# Reading a nanobody interface with the toxin RelE

The starting design is a 125-residue nanobody that sits against a largely helical face of the addiction module toxin RelE from Tannerella sp. oral taxon 808.

Target sequence: MKKLRFSTKARKDLKRYRNQPERMRRLFAVIDVLLKDERLPEAFKMHGLSGRYTGCLECHVENDFLLIWRDEEENCLYVLRVGTHSELFGS

Starting design: QVQLQESGGGLVQAGGSLRLSCAASGRTDSIHIMGWFRQAPGKEREFVATILLQVGITYYTDSVKGRFTISRDNAKNTVYLQMNSLKPDDTAVYYCAARGLGAGSYSLPGEYAYWGQGTQVTVSS

The two are predicted to dock like this:
Amino acid sequence: MKKLRFSTKARKDLKRYRNQPERMRRLFAVIDVLLKDERLPEAFKMHGLSGRYTGCLECHVENDFLLIWRDEEENCLYVLRVGTHSELFGS
Amino acid sequence: QVQLQESGGGLVQAGGSLRLSCAASGRTDSIHIMGWFRQAPGKEREFVATILLQVGITYYTDSVKGRFTISRDNAKNTVYLQMNSLKPDDTAVYYCAARGLGAGSYSLPGEYAYWGQGTQVTVSS
């Protein structure tokens, strides 16, 4: 089982959604699958990212609720960002 | 293979305060969520509060909001329940519970894999 870490931005992202417990439960269920090195169902649309996120993976916890992470050394899952497409890629 | 030990229960007058502690030991690396439940005589075990250990996000049942605060000390593998403005209706056995991540509701006792033995809280008028 991998170790779990969150970036500073991911922690702030999560606090934005703290009053949405159903979304939080779905998110942490996906993280649980990733910590166990299990395959996500295809509905989650897991894929690699490019550009400034080269080496990171993304999946759709919901249609517009995204999880971005990368695998790090020492068997660690490092969560970078959580949020809507606009929050993570907009501005 | 996780053991939970509660402490801090007792007898207190209405309006008083108590602080419960729950220390986790054993294979705690799989524990990501801890919470408190309570059971009064003749009633089902009910949700009180939960905390997501790594991020510190908390949830409470409505009847304790503003009076109870759940907190954690991850270095000690311990969670606390600060109980202020206690009422006779808060009288119950308080149980610490722990679980891993997953889709189940944080407020459902059946979603928690590990349980303490319970500590009695009695609030007299």
């Amino acid at each position: 089982m991998k170790k779990l870490r969150f970036s500073t931005k991911a922690r702030k992202d999560l606090k934005r959604y703290r009053n949405q417990p159903e979304r939080m439960r779905r998110l942490f269920a996906v993280i649980d699958v990733l910590l166990k090195d299990e395959r996500l169902p295809e509905a989650f649309k897991m894929h690699g990212l490019s550009g400034r996120y080269t080496g990171c993976l993304e999946c759709h916890v919901e249609n517009d609720f995204l999880l971005i992470w990368r695998d790090e050394e020492e068997n660690c899952l490092y969560v970078l960002r959580v949020g809507t497409h606009s929050e993570l890629f907009g501005s | 293979q996780v053991q939970l030990q509660e402490s801090g229960g007792g007898l207190v007058q209405a309006g008083g305060s108590l602080r419960l502690s729950c220390a986790a030991s054993g294979r705690t690396d799989s524990i990501h969520i801890m919470g408190w439940f309570r059971q009064a005589p003749g009633k089902e075990r009910e949700f009180v509060a939960t905390i997501l250990l790594q991020v510190g996000i908390t949830y409470y049942t409505d009847s304790v909001k503003g009076r109870f605060t759940i907190s954690r000390d991850n270095a000690k593998n311990t969670v606390y329940l600060q109980m202020n403005s206690l009422k006779p209706d808060d009288t119950a056995v308080y149980y610490c519970a722990a679980r891993g991540l997953g889709a189940g509701s944080y407020s459902l006792p059946g979603e928690y894999a590990y349980w303490g033995q319970g500590t009695q809280v009695t609030v007299s008028s």

All structures here are predicted, and every binding outcome is computed from them rather than measured. Numbering is sequential along each chain, with no antibody scheme applied.

In the binder's CDR2, L52 meets target F28, V55 meets target F6 and L14, and I57 lies against target L14 and R18. Binder Q54 and Y59 hydrogen bond to the target backbone at L4 and R18, respectively. In CDR1, H32 touches target L4. In CDR3, L101 rests on target F28, I31 and D32, while A103 and Y106 meet target R25. All mutations are in the binder.

## Variant 1

Should Y to D at position 59 make binding worse than in the starting design?

Result: Yes, predicted binding is far worse. Y59 hydrogen bonds to the backbone of target R18 and leans on P21, whereas the variant finds no reliable placement. Aspartate might seem suited to a nearby arginine, but is probably too short to replace tyrosine's contacts.

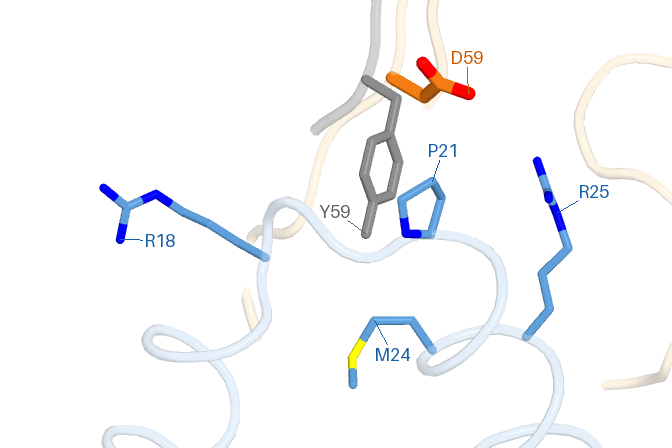
Y to D at position 59, with the old side chain gray, the new one orange, and target R18, P21, M24 and R25 blue. Here and below, any dashes link polar atoms that lie close in one sampled model; only those that persist from model to model count as bonds in the text.

## Variant 2

How would V to S at position 55 and I to L at position 57 change engagement?

Result: They greatly weaken predicted engagement. The original pair covers target F6, L14 and R18, and the variant cannot be placed with confidence. Polar serine may suit this greasy patch poorly, and leucine branches differently, but their effects are not separated.

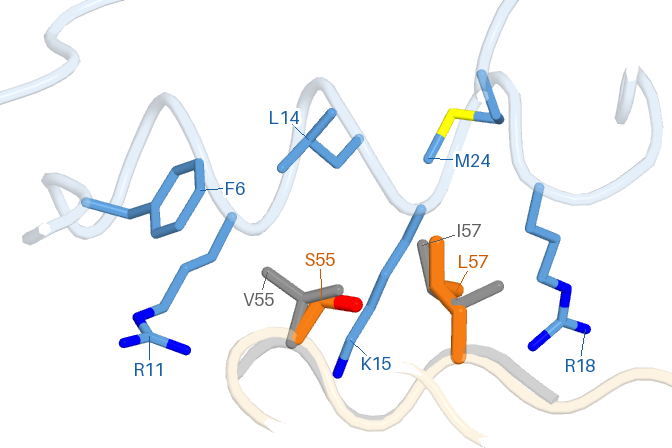
V to S at position 55 and I to L at position 57, near target F6, L14 and R18.

## Variant 3

Is binding preserved with V to H at position 55?

Result: No, it is predicted to fall sharply. Valine nestles against target F6 and L14, while histidine yields no dependable arrangement. Its larger, more polar ring probably fits badly there.

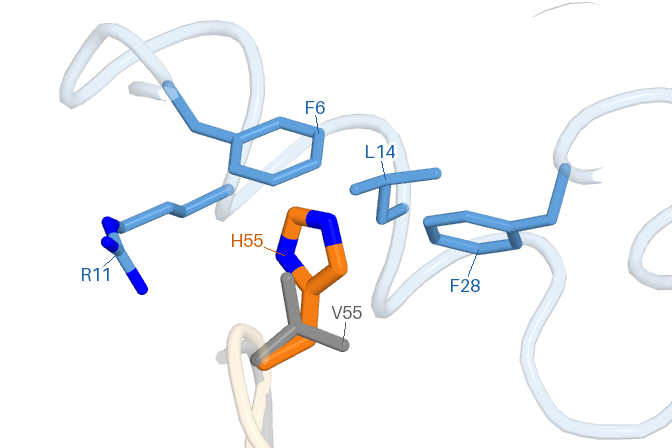
V to H at position 55, with target F6, R11, L14 and F28.

## Variant 4

Do Y to E at position 59 and G to K at position 102 improve binding?

Result: No, modelled binding is much worse. The variant's placement is uncertain. Glutamate removes the ring beside target R18 and P21, and lysine adds bulk where glycine only grazes target R25, F28, A29 and D32. Either could be responsible.

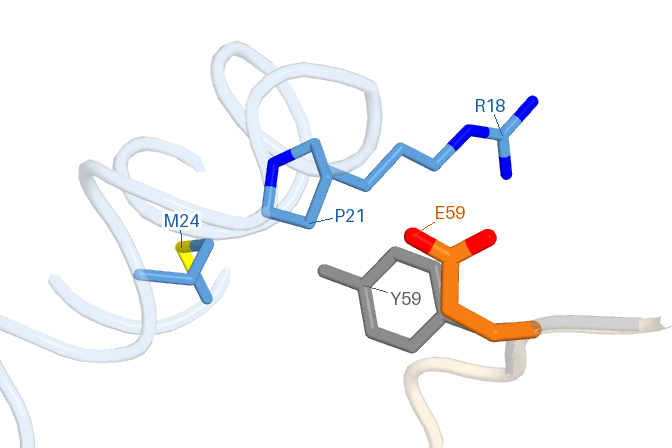
Y to E at position 59, beside target R18, P21 and M24.

## Variant 5

Do Y to I at position 59 and S to T at position 105 push affinity up or down?

Result: Far down, in the prediction. No convincing complex emerges. Binder S105 only brushes target R25, so the likelier cause is isoleucine, which lacks tyrosine's reach and hydroxyl.

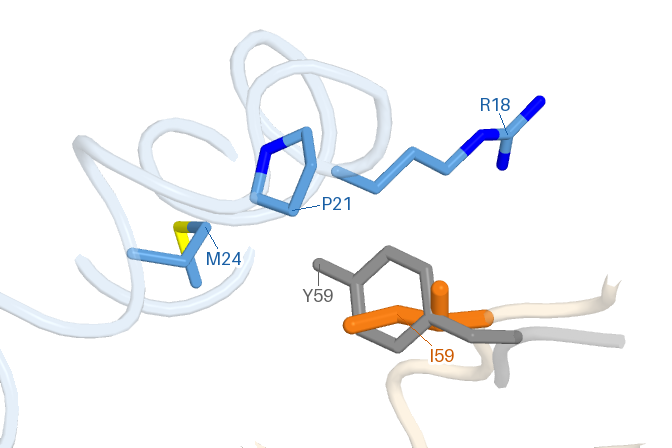
Y to I at position 59, beside target R18, P21 and M24.

## Variant 6

After A to L at position 103 and S to D at position 105, how well does the nanobody bind?

Result: About as well as before, by prediction. L103 keeps the backbone hydrogen bond to target R25 and reaches R26 and A29, while D105 settles against target R25. The added contact brings no clear gain, so the starting design stays.

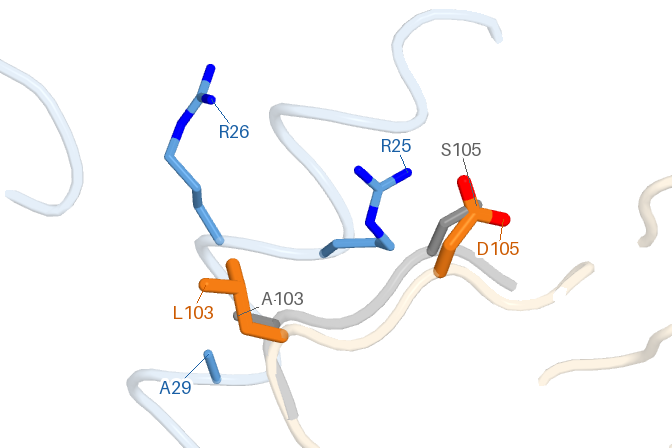
A to L at position 103 and S to D at position 105, with target R25, R26 and A29.

## Variant 7

Should Y to V at position 59 with A to L at position 103 bind worse than the best design so far?

Result: Yes, it is expected to bind far worse. Its position on the target is unresolved. Since L103 is tolerated in variant 6, suspicion falls on losing tyrosine's contacts with target R18 and P21.

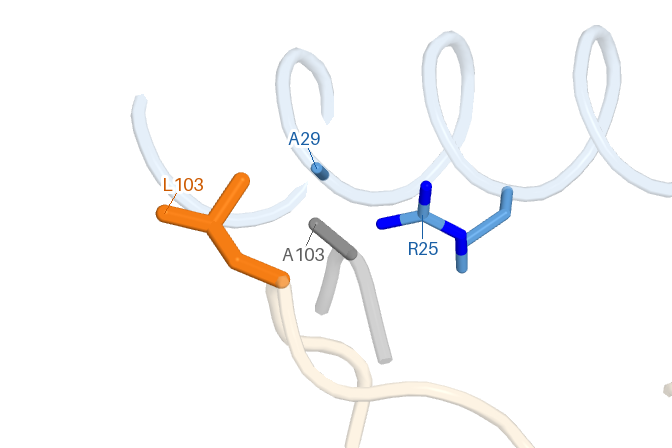
A to L at position 103, near target R25 and A29.

## Variant 8

How would I to W at position 57 and Y to E at position 106 change engagement?

Result: Computed engagement weakens greatly. No trustworthy placement is found. Tryptophan may crowd the space isoleucine fills beside target L14 and R18, while glutamate removes a ring lying against target R25. Neither mutation is isolated.

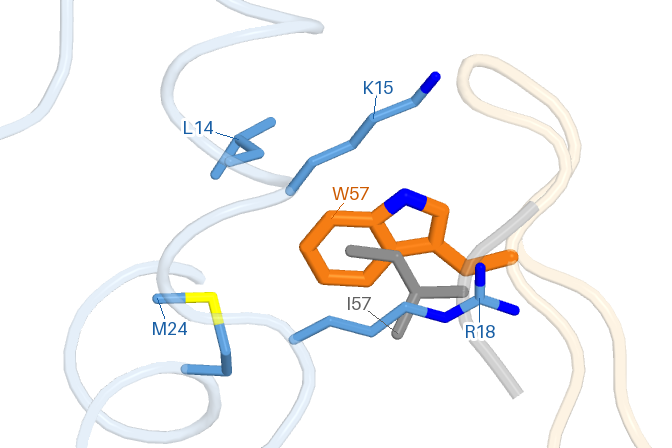
I to W at position 57, with target L14, K15, R18 and M24.

## Variant 9

Is binding preserved with A to P at position 103 and S to G at position 105?

Result: Yes, predicted binding is essentially preserved. P103 retains the backbone hydrogen bond to target R25, which G105, like serine, only skims. A bond made by the backbone may explain this tolerance. Neither mutation is kept.

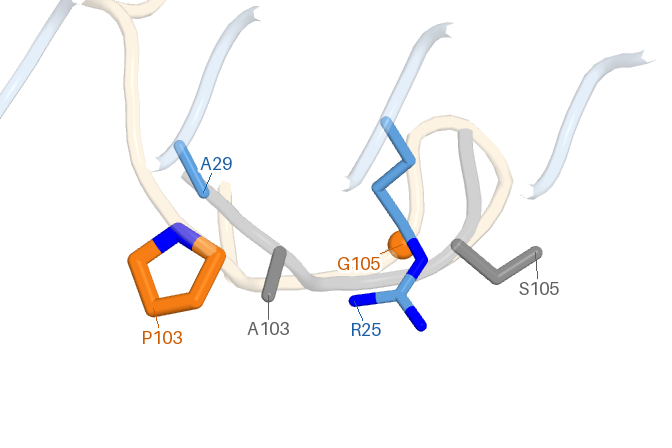
A to P at position 103 and S to G at position 105, near target R25 and A29.

## Variant 10

Does A to G at position 103 improve binding?

Result: Yes, predicted binding goes up. The backbone hydrogen bond to target R25 remains, and binder I57 loses contact with target L14, so the contacts do not explain the gain. Glycine may let the loop settle more comfortably. This becomes the best design so far.

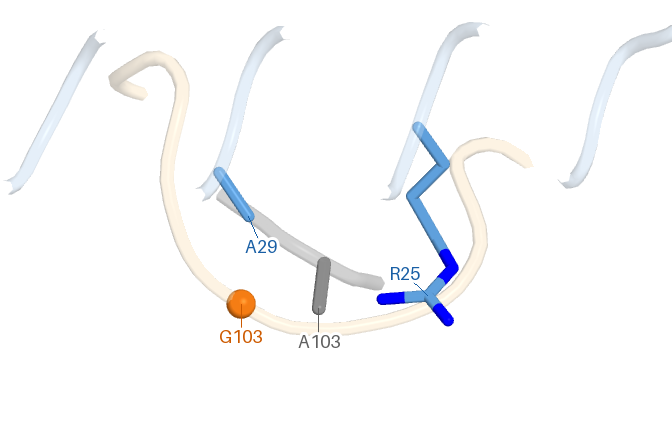
A to G at position 103, near target R25 and A29.

## Variant 11

Do S to I at position 30 and Y to L at position 106 push affinity up or down?

Result: Up, in the prediction. I30 reaches target M1, where serine has no lasting contact, while L106 gives up tyrosine's contact with target R25. Elsewhere, binder V55 gains target R11, and binder I57 gains target L14 and K15. Binder Q54 loses its hydrogen bond to target L4, and binder Y59 and L101 lose target P21 and D32, respectively.

Closer CDR2 packing may outweigh these losses, but neither mutation can be credited alone. Both carry forward with G103.

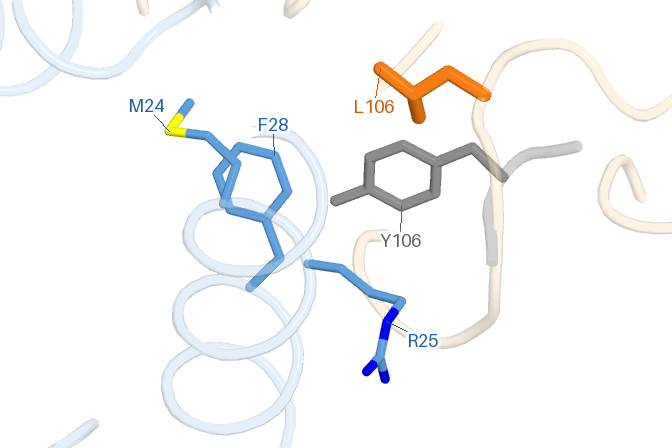
Y to L at position 106, with target M24, R25 and F28.

## Variant 12

After I to V at position 57, how well does the nanobody bind?

Result: Much less well than the best design so far, by prediction. Valine keeps target K15 and R18 but loses L14, and binder Q54 slips off target L4. Isoleucine's extra carbon seems to provide needed reach.

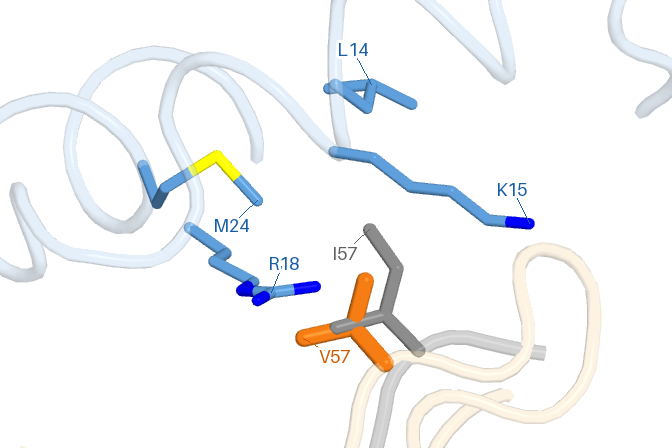
I to V at position 57, with target L14, K15, R18 and M24.

## Variant 13

Should Y to V at position 59 bind worse than the best design so far?

Result: Yes, computed binding is far worse. Tyrosine lies along target R18 and hydrogen bonds to its backbone, while valine leaves the placement in doubt. This lone mutation suggests that a small hydrophobic residue cannot do tyrosine's job.

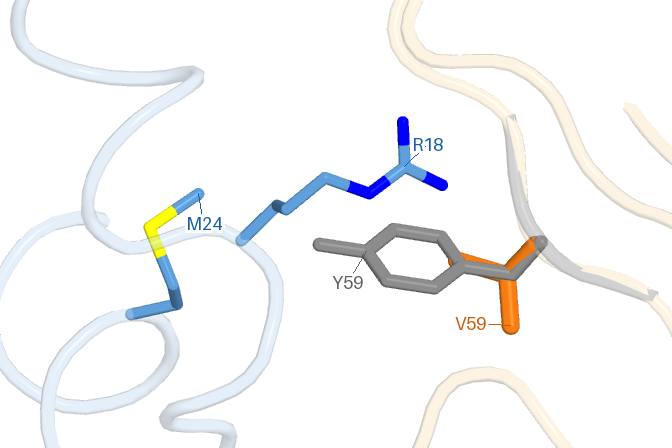
Y to V at position 59, beside target R18 and M24.

## Variant 14

How would T to W at position 58 and L to H at position 101 change engagement?

Result: Modelled engagement weakens greatly. W58 loses threonine's backbone hydrogen bond to target R18 and only grazes P21. H101 keeps target F28, trades I31 for A29, and hydrogen bonds to R25 and D32. The binder shifts, gaining some contacts but pulling its L52 off target F28 and its Q54 off target L4 and F6. The new polar bonds apparently cannot repay the disrupted packing.

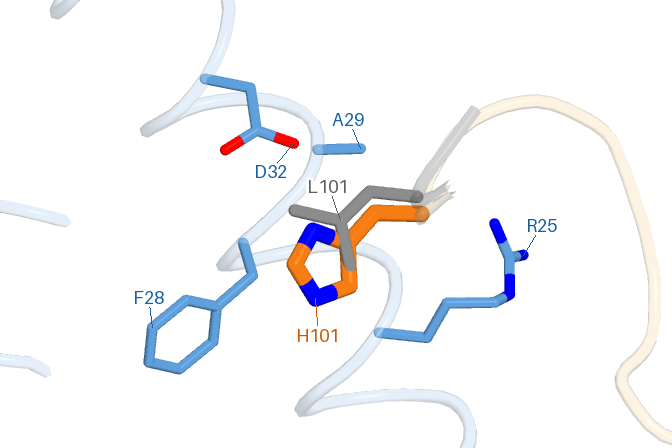
L to H at position 101, with target R25, F28, A29 and D32.

## Variant 15

Is binding preserved with V to Y at position 55 and L to F at position 101?

Result: No, predicted binding drops steeply. V55 fits against target F6, R11 and L14, and L101 against target F28 and I31. The variant has no credible docking arrangement, perhaps because one or both rings are too bulky.

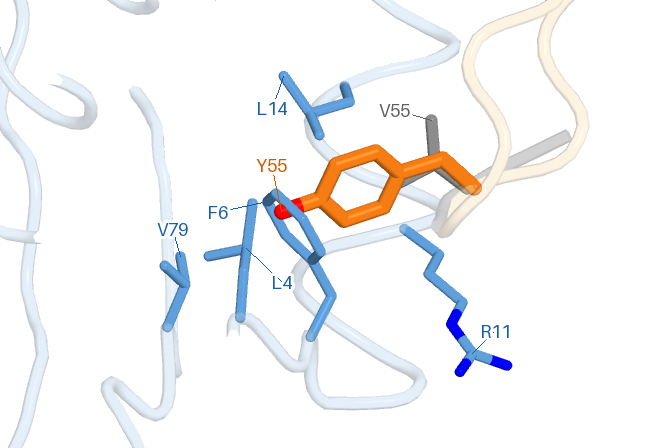
V to Y at position 55, near target L4, F6, R11 and L14.

## Variant 16

Does I to H at position 30 improve binding?

Result: No, predicted binding stays about the same. Both side chains touch target M1, suggesting that this contact accepts varied chemistry. I30 stays.

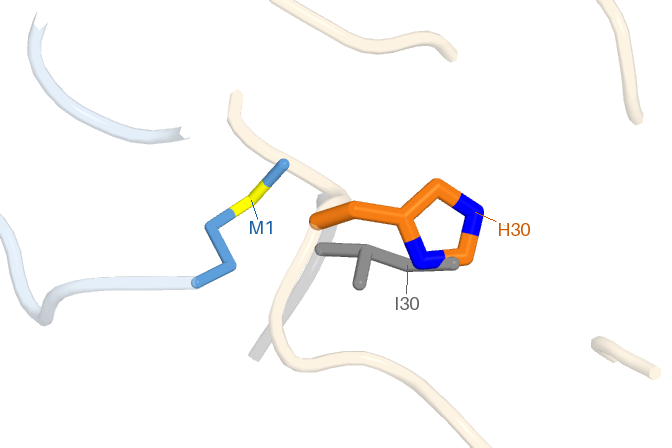
I to H at position 30, beside target M1.

## Variant 17

Do T to Q at position 58 and L to W at position 101 push affinity up or down?

Result: Far down, as modelled. The binder sits differently, and Q58 loses the backbone hydrogen bond to target R18. W101 hydrogen bonds through its backbone to target R25 and spreads over R25, F28, A29 and D32, but misses I31. Its bulk may force the move, though Q58 could contribute.

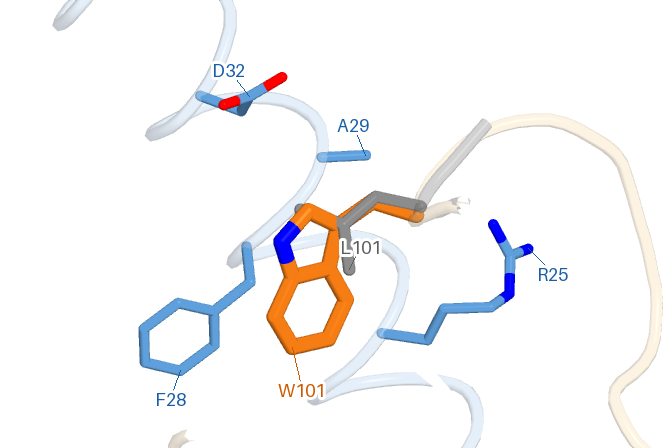
L to W at position 101, with target R25, F28, A29 and D32.

## The final design and what the target favors

The best design overall is variant 11, carrying S to I at position 30, A to G at position 103 and Y to L at position 106. Its predicted binding is far better than the starting design's, with moderate confidence in the modelled interface.

Final design: QVQLQESGGGLVQAGGSLRLSCAASGRTDIIHIMGWFRQAPGKEREFVATILLQVGITYYTDSVKGRFTISRDNAKNTVYLQMNSLKPDDTAVYYCAARGLGGGSLSLPGEYAYWGQGTQVTVSS

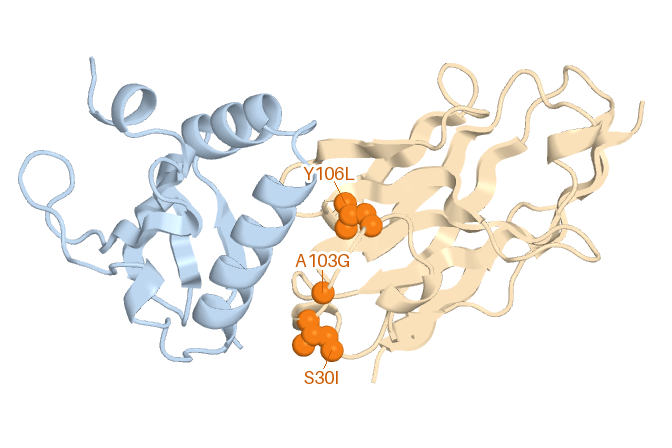
The final complex, with the target pale blue, the binder pale orange, and side chains that differ from the start as orange spheres.

The predictions favor closely fitted aliphatic side chains on the binder: valine at 55 against target F6 and L14, isoleucine at 57 across target L14, K15 and R18, and probably leucine at 101 against target F28 and I31. They also favor tyrosine at 59, which joins the backbone of binder T58 in hydrogen bonding to target R18. Evidence for positions 58 and 101 comes only from paired mutations. Binder H32, L52 and Q54 complete the interface but are untested.

There is more freedom elsewhere. Glycine is favored at 103, I30 and L106 are favored as a pair, and histidine serves about equally well at 30. The predictions argue against replacing Y59, shortening I57, or putting polar or bulky residues at 55 or 101, even when a mutation adds contacts.